# Substitutions in a Minibinder Against an FG-GAP Repeat Protein

The target is an FG-GAP repeat protein from Bacteria.

Target sequence: MANRDKGQNFIYLNNGNLEFAKKVPFGSGNDETRSIAIADMNKDGIKDIVTANIREANVIYFGDEKLTFIEKKIFDNSASSSYSLAVGDLNGDGTFDIAVGNSGEANKVFLNQQEGKSWKEIQLGKYELYTYDIIISDINGDNRLDIIESNSDDMNYYYFNMEKTKK

Starting binder sequence: GLYEDDYFIQVAADDLRIYEEDDLIVVEFFDYEDDSLYRLRFDKDTGLVDYEVEDRNGNLYRYR

The predicted pose of the binder on its target:
């Protein structure tokens, strides 16, 4: 579970004892983070923290065995106002990809390359809407992850995955 | 309408109807901009197979 205190982000770790939770800082201490996801983005078996930020770069903080979150990767340097994000394997390659919902700018998908070391940006749709939520889910039951885009004062947009099943 | 790129087919709709027909998954919605009913047909193994548009006069057009 992630939380903010005076621009410093923290994550709370369950230590197996209900009387104690470990509070671990991550980020710069001045981030304007609106959404996070927790997943193994580099396939090292340790959960990482994916962040979406307002008018700042969007960043992954890689977990290590000591949970220091010092290693990071800027996957989106657009400085968009990113209110929402979701994580899922959108192209079926066994690595987690990222969808980002932006306010007043085009939404994006970032396809994971080289196990978190590089990212391929894809514009999601053709409109610059005020997106407040983005969800990755198998909407139609075809075992491909799709995207739901929820917009302020506009229609919801559904993105059905055209990725073919691996040959 | 319908917008398609190499990765996704985009649908703007207030409501979707999703059902199975002949082992295909059908996503059905009405587009008020062209007064047409759209049916996207998905195969669980191969993805989007085709889509069908029924215009206001009942004419059927199939694409893919």
């Amino acid at each position: 579970m992630a939380n903010r205190d005076k621009g410093q982000n923290f994550i709370y770790l369950n230590n197996g004892n209900l009387e104690f939770a470990k509070k671990v800082p991550f980020g710069s201490g001045n981030d304007e983070t609106r959404s996070i996801a927790i997943a193994d983005m580099n396939k090292d078996g340790i959960k990482d923290i994916v962040t979406a930020n307002i008018r700042e770069a969007n960043v992954i903080y890689f977990g290590d065995e000591k949970l220091t979150f010092i290693e990071k990767k800027i996957f989106d340097n657009s400085a968009s106002s990113s209110y929402s994000l979701a994580v899922g394997d959108l192209n079926g390659d066994g690595t987690f990809d990222i969808a980002v919902g932006n306010s007043g700018e085009a939404n994006k998908v970032f396809l994971n390359q080289q196990e978190g070391k590089s990212w391929k940006e894809i514009q999601l749709g053709k409109y610059e809407l005020y997106t407040y939520d983005i969800i990755i889910s198998d909407i139609n039951g075809d075992n491909r992850l799709d995207i739901i885009e929820s917009n302020s004062d506009d229609m919801n947009y559904y993105y059905f995955n055209m990725e073919k099943t691996k040959k | 309408g319908l917008y398609e790129d190499d990765y996704f087919i985009q649908v703007a709709a207030d409501d979707l109807r999703i059902y199975e027909e002949d082992d295909l998954i059908v996503v059905e919605f009405f587009d008020y901009e062209d007064d047409s009913l759209y049916r996207l047909r998905f195969d669980k193994d191969t993805g989007l197979v085709d889509y069908e548009v029924e215009d206001r006069n009942g004419n059927l057009y199939r694409y893919r």

The structures here are computed models, and whether each change helped or hurt binding was likewise predicted by computation, never checked by measurement.

## I9V

According to the prediction, I9V made the binder no better or worse at holding the target. Residue 9 sits in the binder's first strand. Ile9 shared a backbone hydrogen bond with the target's Phe160 and packed against Met162. Val9 kept both and also touched Phe160. Both side chains are nonpolar and similar in size, which probably explains the small effect. The starting design remained the baseline, with Ile9.

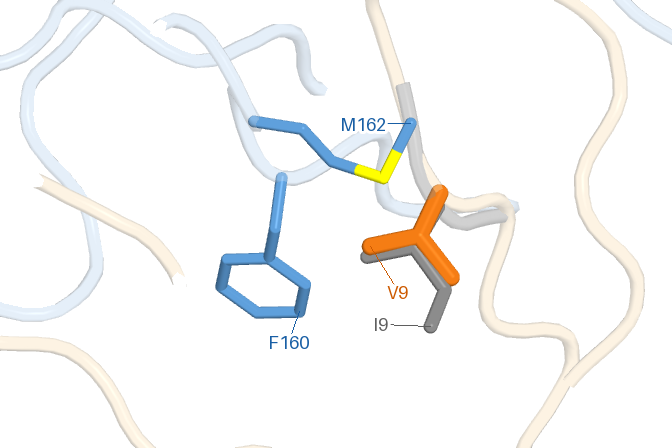
Close-up of I9V, with the old side chain in gray, the new one in orange and the target's Phe160 and Met162 in blue. Throughout, dashed lines are the polar contacts of just the one model drawn; the text goes by what most predictions agree on, which may be fewer bonds.

## Q10M and L48F

With Q10M and L48F together, predicted binding was up against the baseline. In strand 1, Gln10 had packed on the target's Tyr157 and Tyr159 and hydrogen-bonded to Tyr159. Met10 gave up that hydrogen bond but kept both tyrosines. In a loop, Phe48 covered Met162 just as Leu48 had. A likely reason is that nonpolar methionine suits the tyrosine rings, though the two substitutions were not separated. Both entered the baseline.

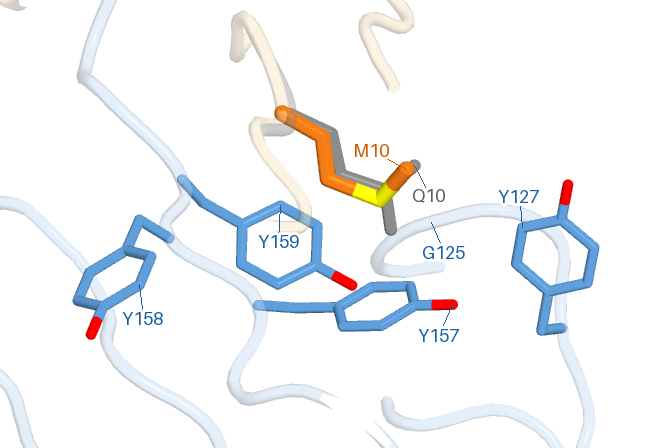
Close-up of Q10M, with the target's Gly125, Tyr127, Tyr157, Tyr158 and Tyr159.

## A12P

With A12P, the predicted hold of the binder on the target tightened. This substitution came alone, so the gain belongs to it. Ala12, in strand 1, had touched the target's Tyr157; Pro12 reached Met155 as well. Elsewhere, Tyr3 gained Gly125 and Phe8 gained Leu90, while Ile9 and Leu16 lost contact with Phe160. Proline is rigid and nonpolar, which may have helped hold this stretch in place. Pro12 joined the baseline.

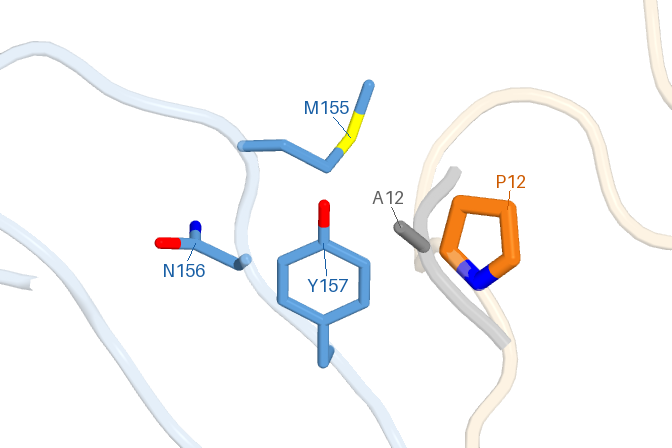
Close-up of A12P, with the target's Met155, Asn156 and Tyr157.

## D5E, F8L, V11M and F48I

The combination of D5E, F8L, V11M and F48I was expected to weaken binding severely. The model no longer placed this variant confidently on the target, so there were no new contacts to read. In the baseline, Phe8 in strand 1 packed on the target's Leu90, Leu124, Ile147, Tyr159 and Asn161. Val11 packed on Phe160, and Phe48 on Met162 and Lys164. Asp5, in a loop, made only slight contact. Losing the aromatic ring at position 8 may have mattered, but four changes came at once. None was kept.

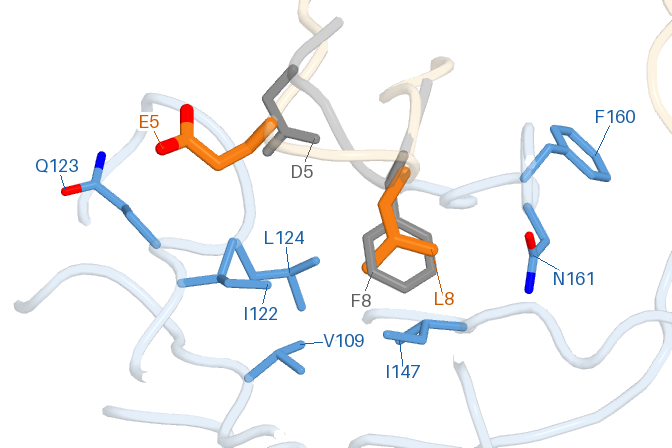
Close-up of F8L and D5E, with the target's Val109, Ile122, Gln123, Leu124, Ile147, Phe160 and Asn161.

## E4M, I9V and T46E

Here E4M, I9V and T46E were examined as a set, and predicted binding to the target was enhanced by them. The contacts don't readily say why. In the N-terminal loop, Met4 touched the target's Met162 more lightly than Glu4 had. Val9 again added Phe160, a change that had been neutral alone. In a loop near the other end, Glu46 kept its backbone pairing with Thr165, but the backbone hydrogen bond to Arg144 was gone. Neighboring Asp45 gained one to Thr165 through its own backbone. All three substitutions went into the baseline.

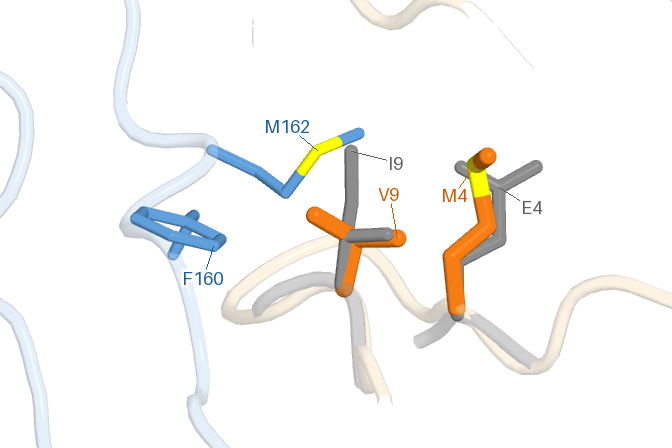
Close-up of I9V and E4M, with the target's Phe160 and Met162.

## D5I, M10I, K44P and F48V

Against the target, the form carrying D5I, M10I, K44P and F48V was predicted to perform far worse than the baseline. Ile5 gained packing on the target's Leu124. Ile10, however, kept Tyr157 and Tyr159 but lost Gly125 and Tyr127. Isoleucine is shorter than methionine, which may explain the reduced reach. Val48 still met Met162, and Pro44 made only slight contact, as Lys44 had. Tyr3 lost Gly125 and Lys126, and Tyr7 lost Leu111. The baseline stood, and the blame can't be divided.

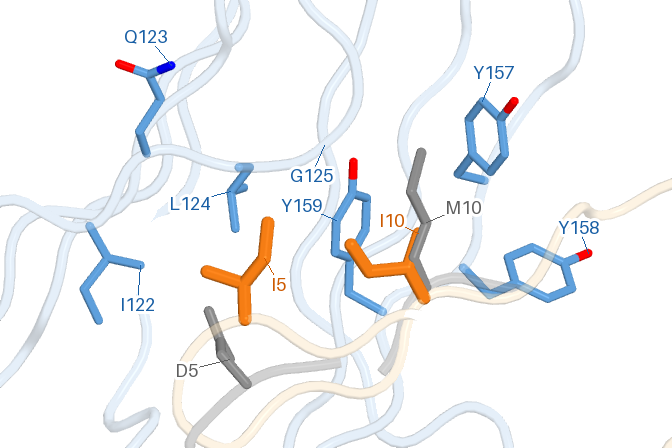
Close-up of M10I and D5I, with the target's Ile122, Gln123, Leu124, Gly125, Tyr157, Tyr158 and Tyr159.

## Y3L, Y7L, D14W and R64L

According to the prediction, Y3L, Y7L, D14W and R64L together made the binder worse at holding the target. Tyr7, in a loop, had packed on the target's Leu111 and Ile122 and hydrogen-bonded to Lys120. Leu7 touched Leu90 instead, keeping only the backbone pairing with Met162. Leucine has no hydroxyl group, so the bond to Lys120 could not survive; that may be part of the cost. Leu3 kept Lys126 but lost Gly125, and Trp14 stayed on Met155. R64L removed a positive charge near Lys164, with no visible rescue. The baseline was unchanged.

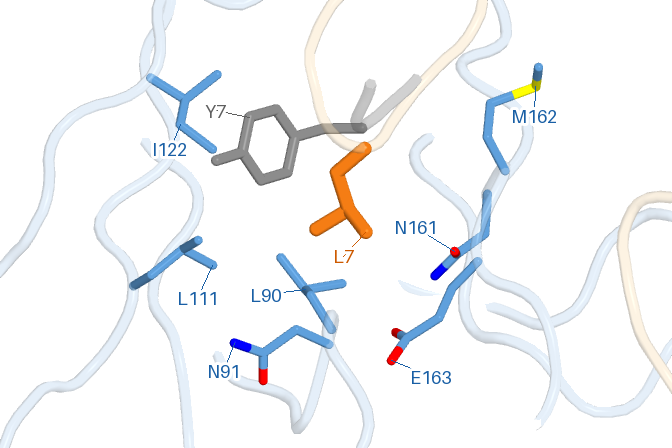
Close-up of Y7L, with the target's Leu90, Asn91, Leu111, Ile122, Asn161, Met162 and Glu163.

## D14E

With D14E alone, predicted binding was flat against the baseline. Asp14 sat in the loop after strand 1 and packed on the target's Met155, and Glu14 did the same. The charge was also the same, and only the length differed, so a neutral result seems reasonable. Asp14 stayed.

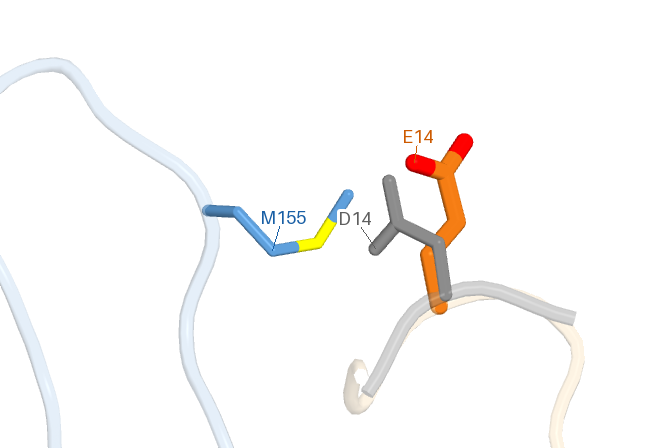
Close-up of D14E, with the target's Met155.

## D5G, F8M and F42Y

With D5G, F8M and F42Y, the predicted hold of the binder on the target loosened drastically. Once more the model lost its confident placement, leaving no new contacts to compare. Phe8 had touched five target residues, from Leu90 to Asn161, and Phe42 in strand 4 had packed on Phe160. Methionine is nonpolar but has no ring, so a need for an aromatic side chain at position 8 is one possible reading. The other two substitutions cloud it. The baseline kept Asp5, Phe8 and Phe42.

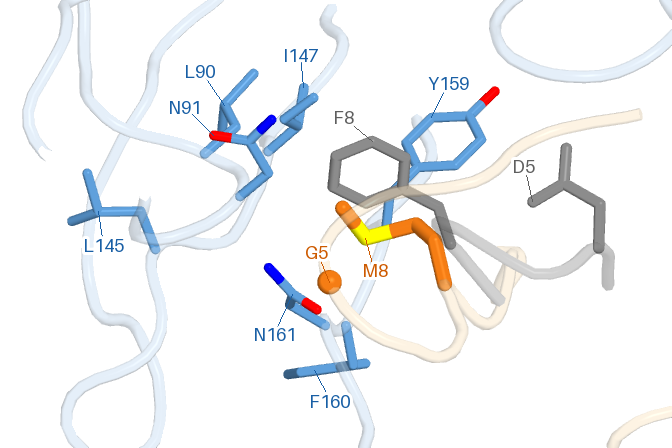
Close-up of F8M and D5G, with the target's Leu90, Asn91, Leu145, Ile147, Tyr159, Phe160 and Asn161.

## M10R, A13M, I25V and E46V

The set M10R, A13M, I25V and E46V was expected to weaken binding. Arg10 kept the target's Tyr127, Tyr157 and Tyr159 but lost Gly125. Met13 added Ile148 to its contacts. In strand 3, Val25 held on to Asn140 but lost Gly141 and Asp142, plausibly because valine is smaller than isoleucine. Val46 regained a backbone hydrogen bond to Arg144. The gains did not offset the losses in the prediction, and the baseline stayed put.

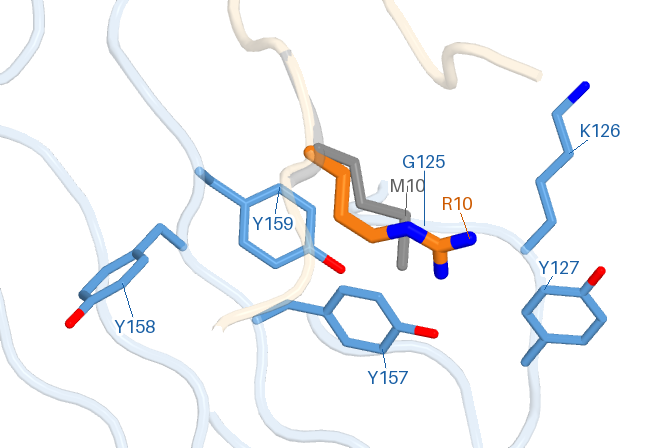
Close-up of M10R, with the target's Gly125, Lys126, Tyr127, Tyr157, Tyr158 and Tyr159.

## K44R

Here K44R was examined, and predicted binding to the target was unaffected by it. Lys44, in a loop, had made slight contact with the target's Gly141 through Arg144. The side chain of Arg44 formed a hydrogen bond to the backbone of Gly141, while Glu46 lost its backbone pairing with Thr165. One gain against one loss, with the positive charge retained, may account for the balance. Lys44 remained.

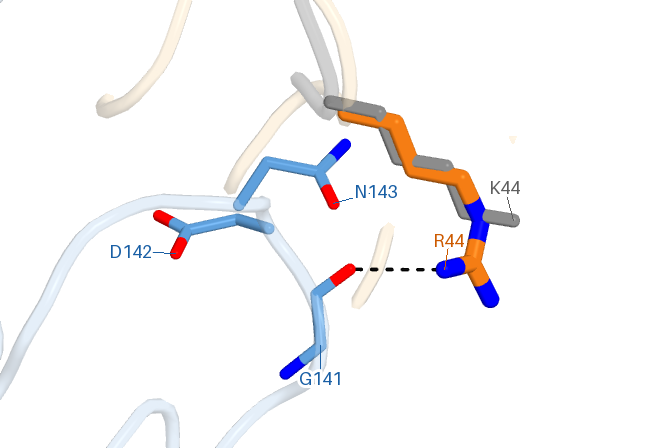
Close-up of K44R, with the target's Gly141, Asp142 and Asn143.

## Y7N, M10P and E46Q

Against the target, the Y7N, M10P and E46Q form was predicted to perform far worse than the baseline. Asn7 kept the backbone pairing with Met162 but lost the target's Leu111, Ile122 and Lys120. Pro10 touched only Tyr159, where Met10 had also met Gly125, Tyr127 and Tyr157. Gln46 kept its pairing with Thr165. Asparagine is small and polar, a poor substitute beside Leu111 and Ile122, and that probably contributed. None of the three was adopted.

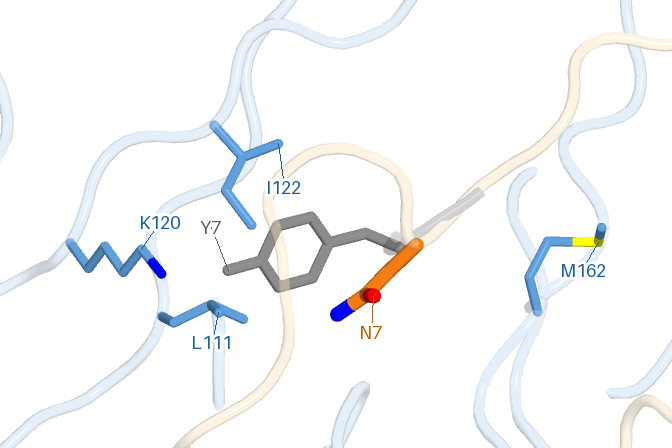
Close-up of Y7N, with the target's Leu111, Lys120, Ile122 and Met162.

## A13I, D14N, E46D and F48Y

According to the prediction, A13I, D14N, E46D and F48Y together left the binder no better or worse at holding the target. Ile13 kept its contacts and added Tyr157, while Asn14 stayed on Met155. Asp46 formed a salt bridge with the target's Lys167, and Tyr48 gained a backbone pairing with Glu163. These extra contacts brought no predicted benefit, and the model doesn't show why. The baseline was retained.

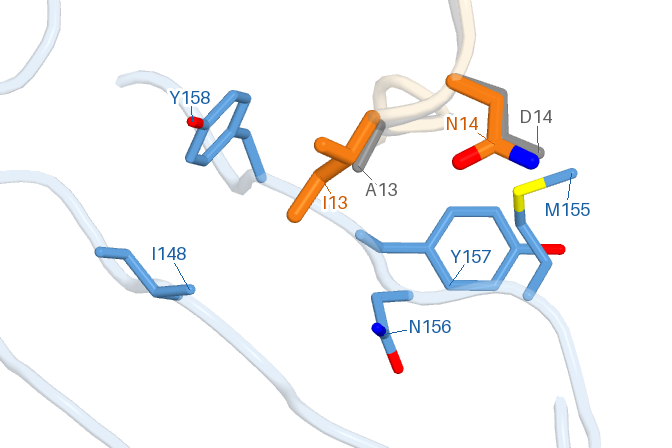
Close-up of A13I and D14N, with the target's Ile148, Met155, Asn156, Tyr157 and Tyr158.

## Y3L, F8I, A13K and R64K

With Y3L, F8I, A13K and R64K, predicted binding was far down against the baseline, and confident placement vanished again. Before the change, Tyr3 packed on the target's Gly125 and Lys126, Phe8 filled its five-residue site, and Ala13 touched Asn156 and Tyr158. R64K merely replaced one positive charge near Lys164 with another. Isoleucine, like leucine and methionine before it, lacks the ring of Phe8, but the grouping leaves the cause open. Nothing was carried forward.

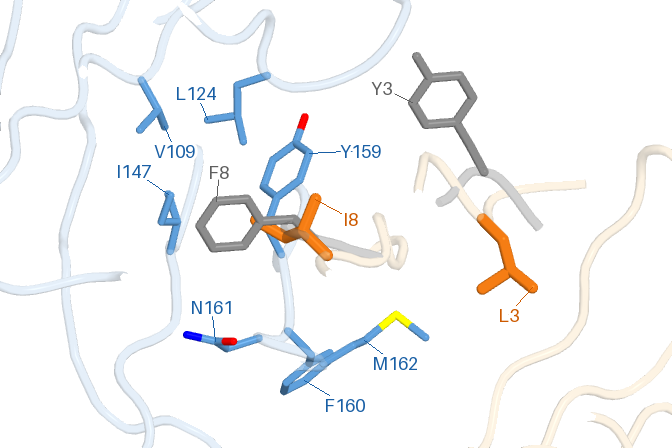
Close-up of F8I and Y3L, with the target's Val109, Leu124, Ile147, Tyr159, Phe160, Asn161 and Met162.

## L37I

With L37I, the predicted hold of the binder on the target was unchanged. Residue 37 lies in strand 4 and had no steady contact with the target before or after. Swapping one nonpolar side chain for another of equal size, away from the interface, would be expected to do little. Leu37 stayed.

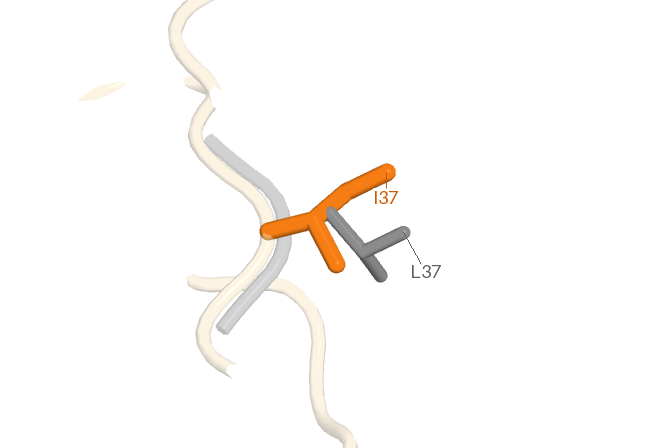
Close-up of L37I, with no target residue near enough to be drawn.

## D5N, L16G and F42M

The trio D5N, L16G and F42M was expected to weaken binding. Asn5 gained a side-chain hydrogen bond to the backbone of the target's Gln123, and Met42 kept Phe160 while adding Met162. Gly16, in a loop, lost the contact Leu16 had made with Tyr158. Glycine has no side chain to offer there, which may have hurt. Backbone hydrogen bonds from Asp45 and Glu46 to Thr165 also disappeared. The baseline held.

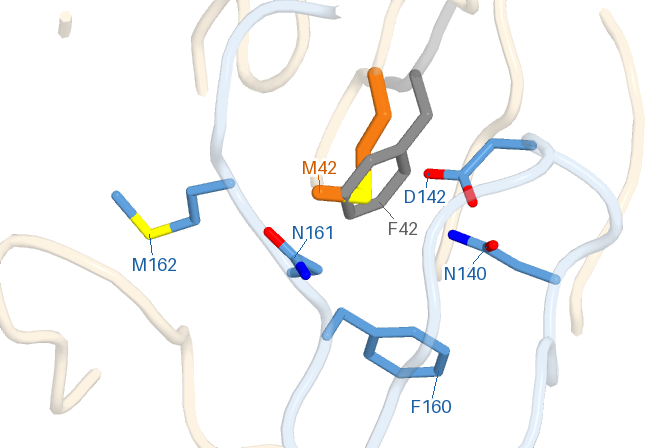
Close-up of F42M, with the target's Asn140, Asp142, Phe160, Asn161 and Met162.

## D14E, L16A, E46L and V49D

Here D14E, L16A, E46L and V49D were examined together, and predicted binding to the target was enhanced by them. Glu14 now hydrogen-bonded to Asn156, both side chain and backbone, which it had not done when tried alone. Ala16 still covered Tyr158. Leu46 packed on the target's Thr165 and Lys167, with backbone hydrogen bonds to Arg144 and Thr165. Asp49, in strand 5, came only lightly near Lys164. The added contacts at 14 and 46 may have helped, but no single substitution can claim the gain. All four joined the baseline.

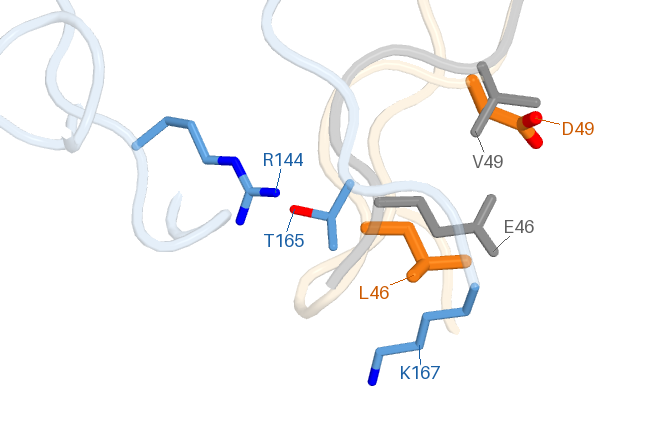
Close-up of E46L and V49D, with the target's Arg144, Thr165 and Lys167.

## P12Y and A13H

Against the target, the P12Y and A13H form was predicted to perform far worse than the baseline. Tyr12 kept Met155 and Tyr157, and His13 even gained a hydrogen bond to Tyr158. Nearby, though, Glu14 lost its hydrogen bonds to the target's Asn156. That loss may have contributed, but the contacts alone don't explain so large a drop. Pro12 and Ala13 stayed.

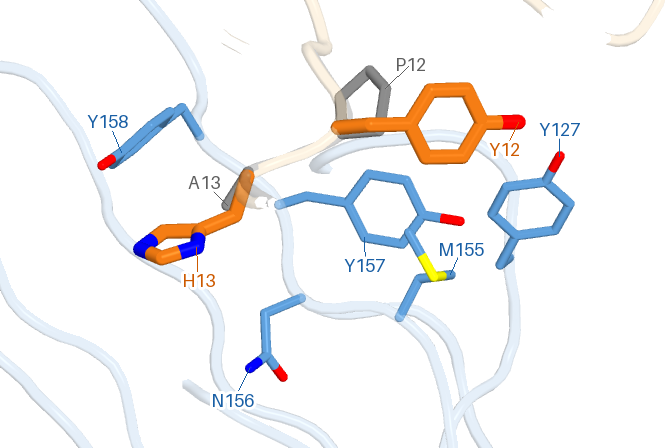
Close-up of A13H and P12Y, with the target's Tyr127, Met155, Asn156, Tyr157 and Tyr158.

## Y3Q and V11M

According to the prediction, Y3Q and V11M made the binder far worse at holding the target. Gln3 gave up packing on Gly125 and Lys126 for a hydrogen bond to Tyr127. Met11 kept both the backbone pairing with Tyr158 and the packing on Phe160. Glu14 again lost its hydrogen bonds to Asn156. Glutamine lacks tyrosine's ring, which may explain the lost packing, though not necessarily the whole drop. The baseline was left as it was.

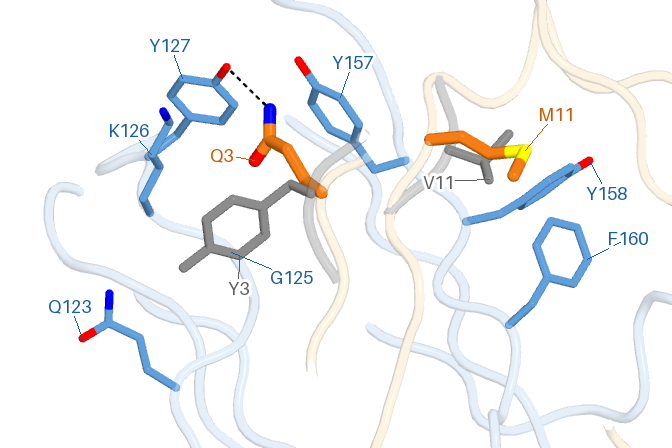
Close-up of V11M and Y3Q, with the target's Gln123, Gly125, Lys126, Tyr127, Tyr157, Tyr158 and Phe160.

## The Overall Best Design

The best design was therefore the baseline set by D14E, L16A, E46L and V49D, on top of E4M, I9V, Q10M, A12P and L48F. It was predicted to bind far better than the starting design.

Final binder sequence: GLYMDDYFVMVPAEDARIYEEDDLIVVEFFDYEDDSLYRLRFDKDLGFDDYEVEDRNGNLYRYR

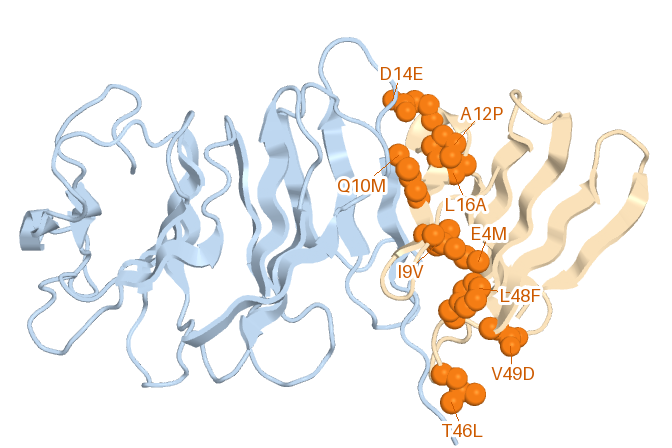
The whole final complex, with the target in pale blue, the binder in pale orange and the side chains that differ from the start as orange spheres.

## What This Target Wants from a Binder

The predictions favor a binder whose first strand pairs with the target's stretch from Asn156 to Phe160, through the backbones of residues 9, 11 and 13. Position 9 accepted isoleucine or valine. At position 12, proline is the clearest lesson, since it improved the prediction alone.

Position 8 appears to want phenylalanine: leucine, methionine and isoleucine all appeared in variants that lost confident placement, though always with other changes. Position 10 seems to favor a long, nonpolar methionine over the tyrosines; isoleucine, arginine and proline came only in losing groups. Tyrosine looks worth keeping at position 3, beside Gly125 and Lys126, and at position 7, where it combines packing on Leu111 and Ile122 with a hydrogen bond to Lys120.

Around the loop at 46 to 48, the guidance is softer. Leucine at 46 belongs to the best design, but glutamate also arrived with a gain, so charge alone is no guide. At 48, aromatic side chains fared better than isoleucine or valine, again only in groups. Position 16 tolerated alanine, while glycine came with a loss.

What to avoid, as far as the predictions go, is trimming the aromatic side chains at 3, 7 and 8, or counting new contacts as proof of tighter binding. Several variants gained contacts and still fell behind.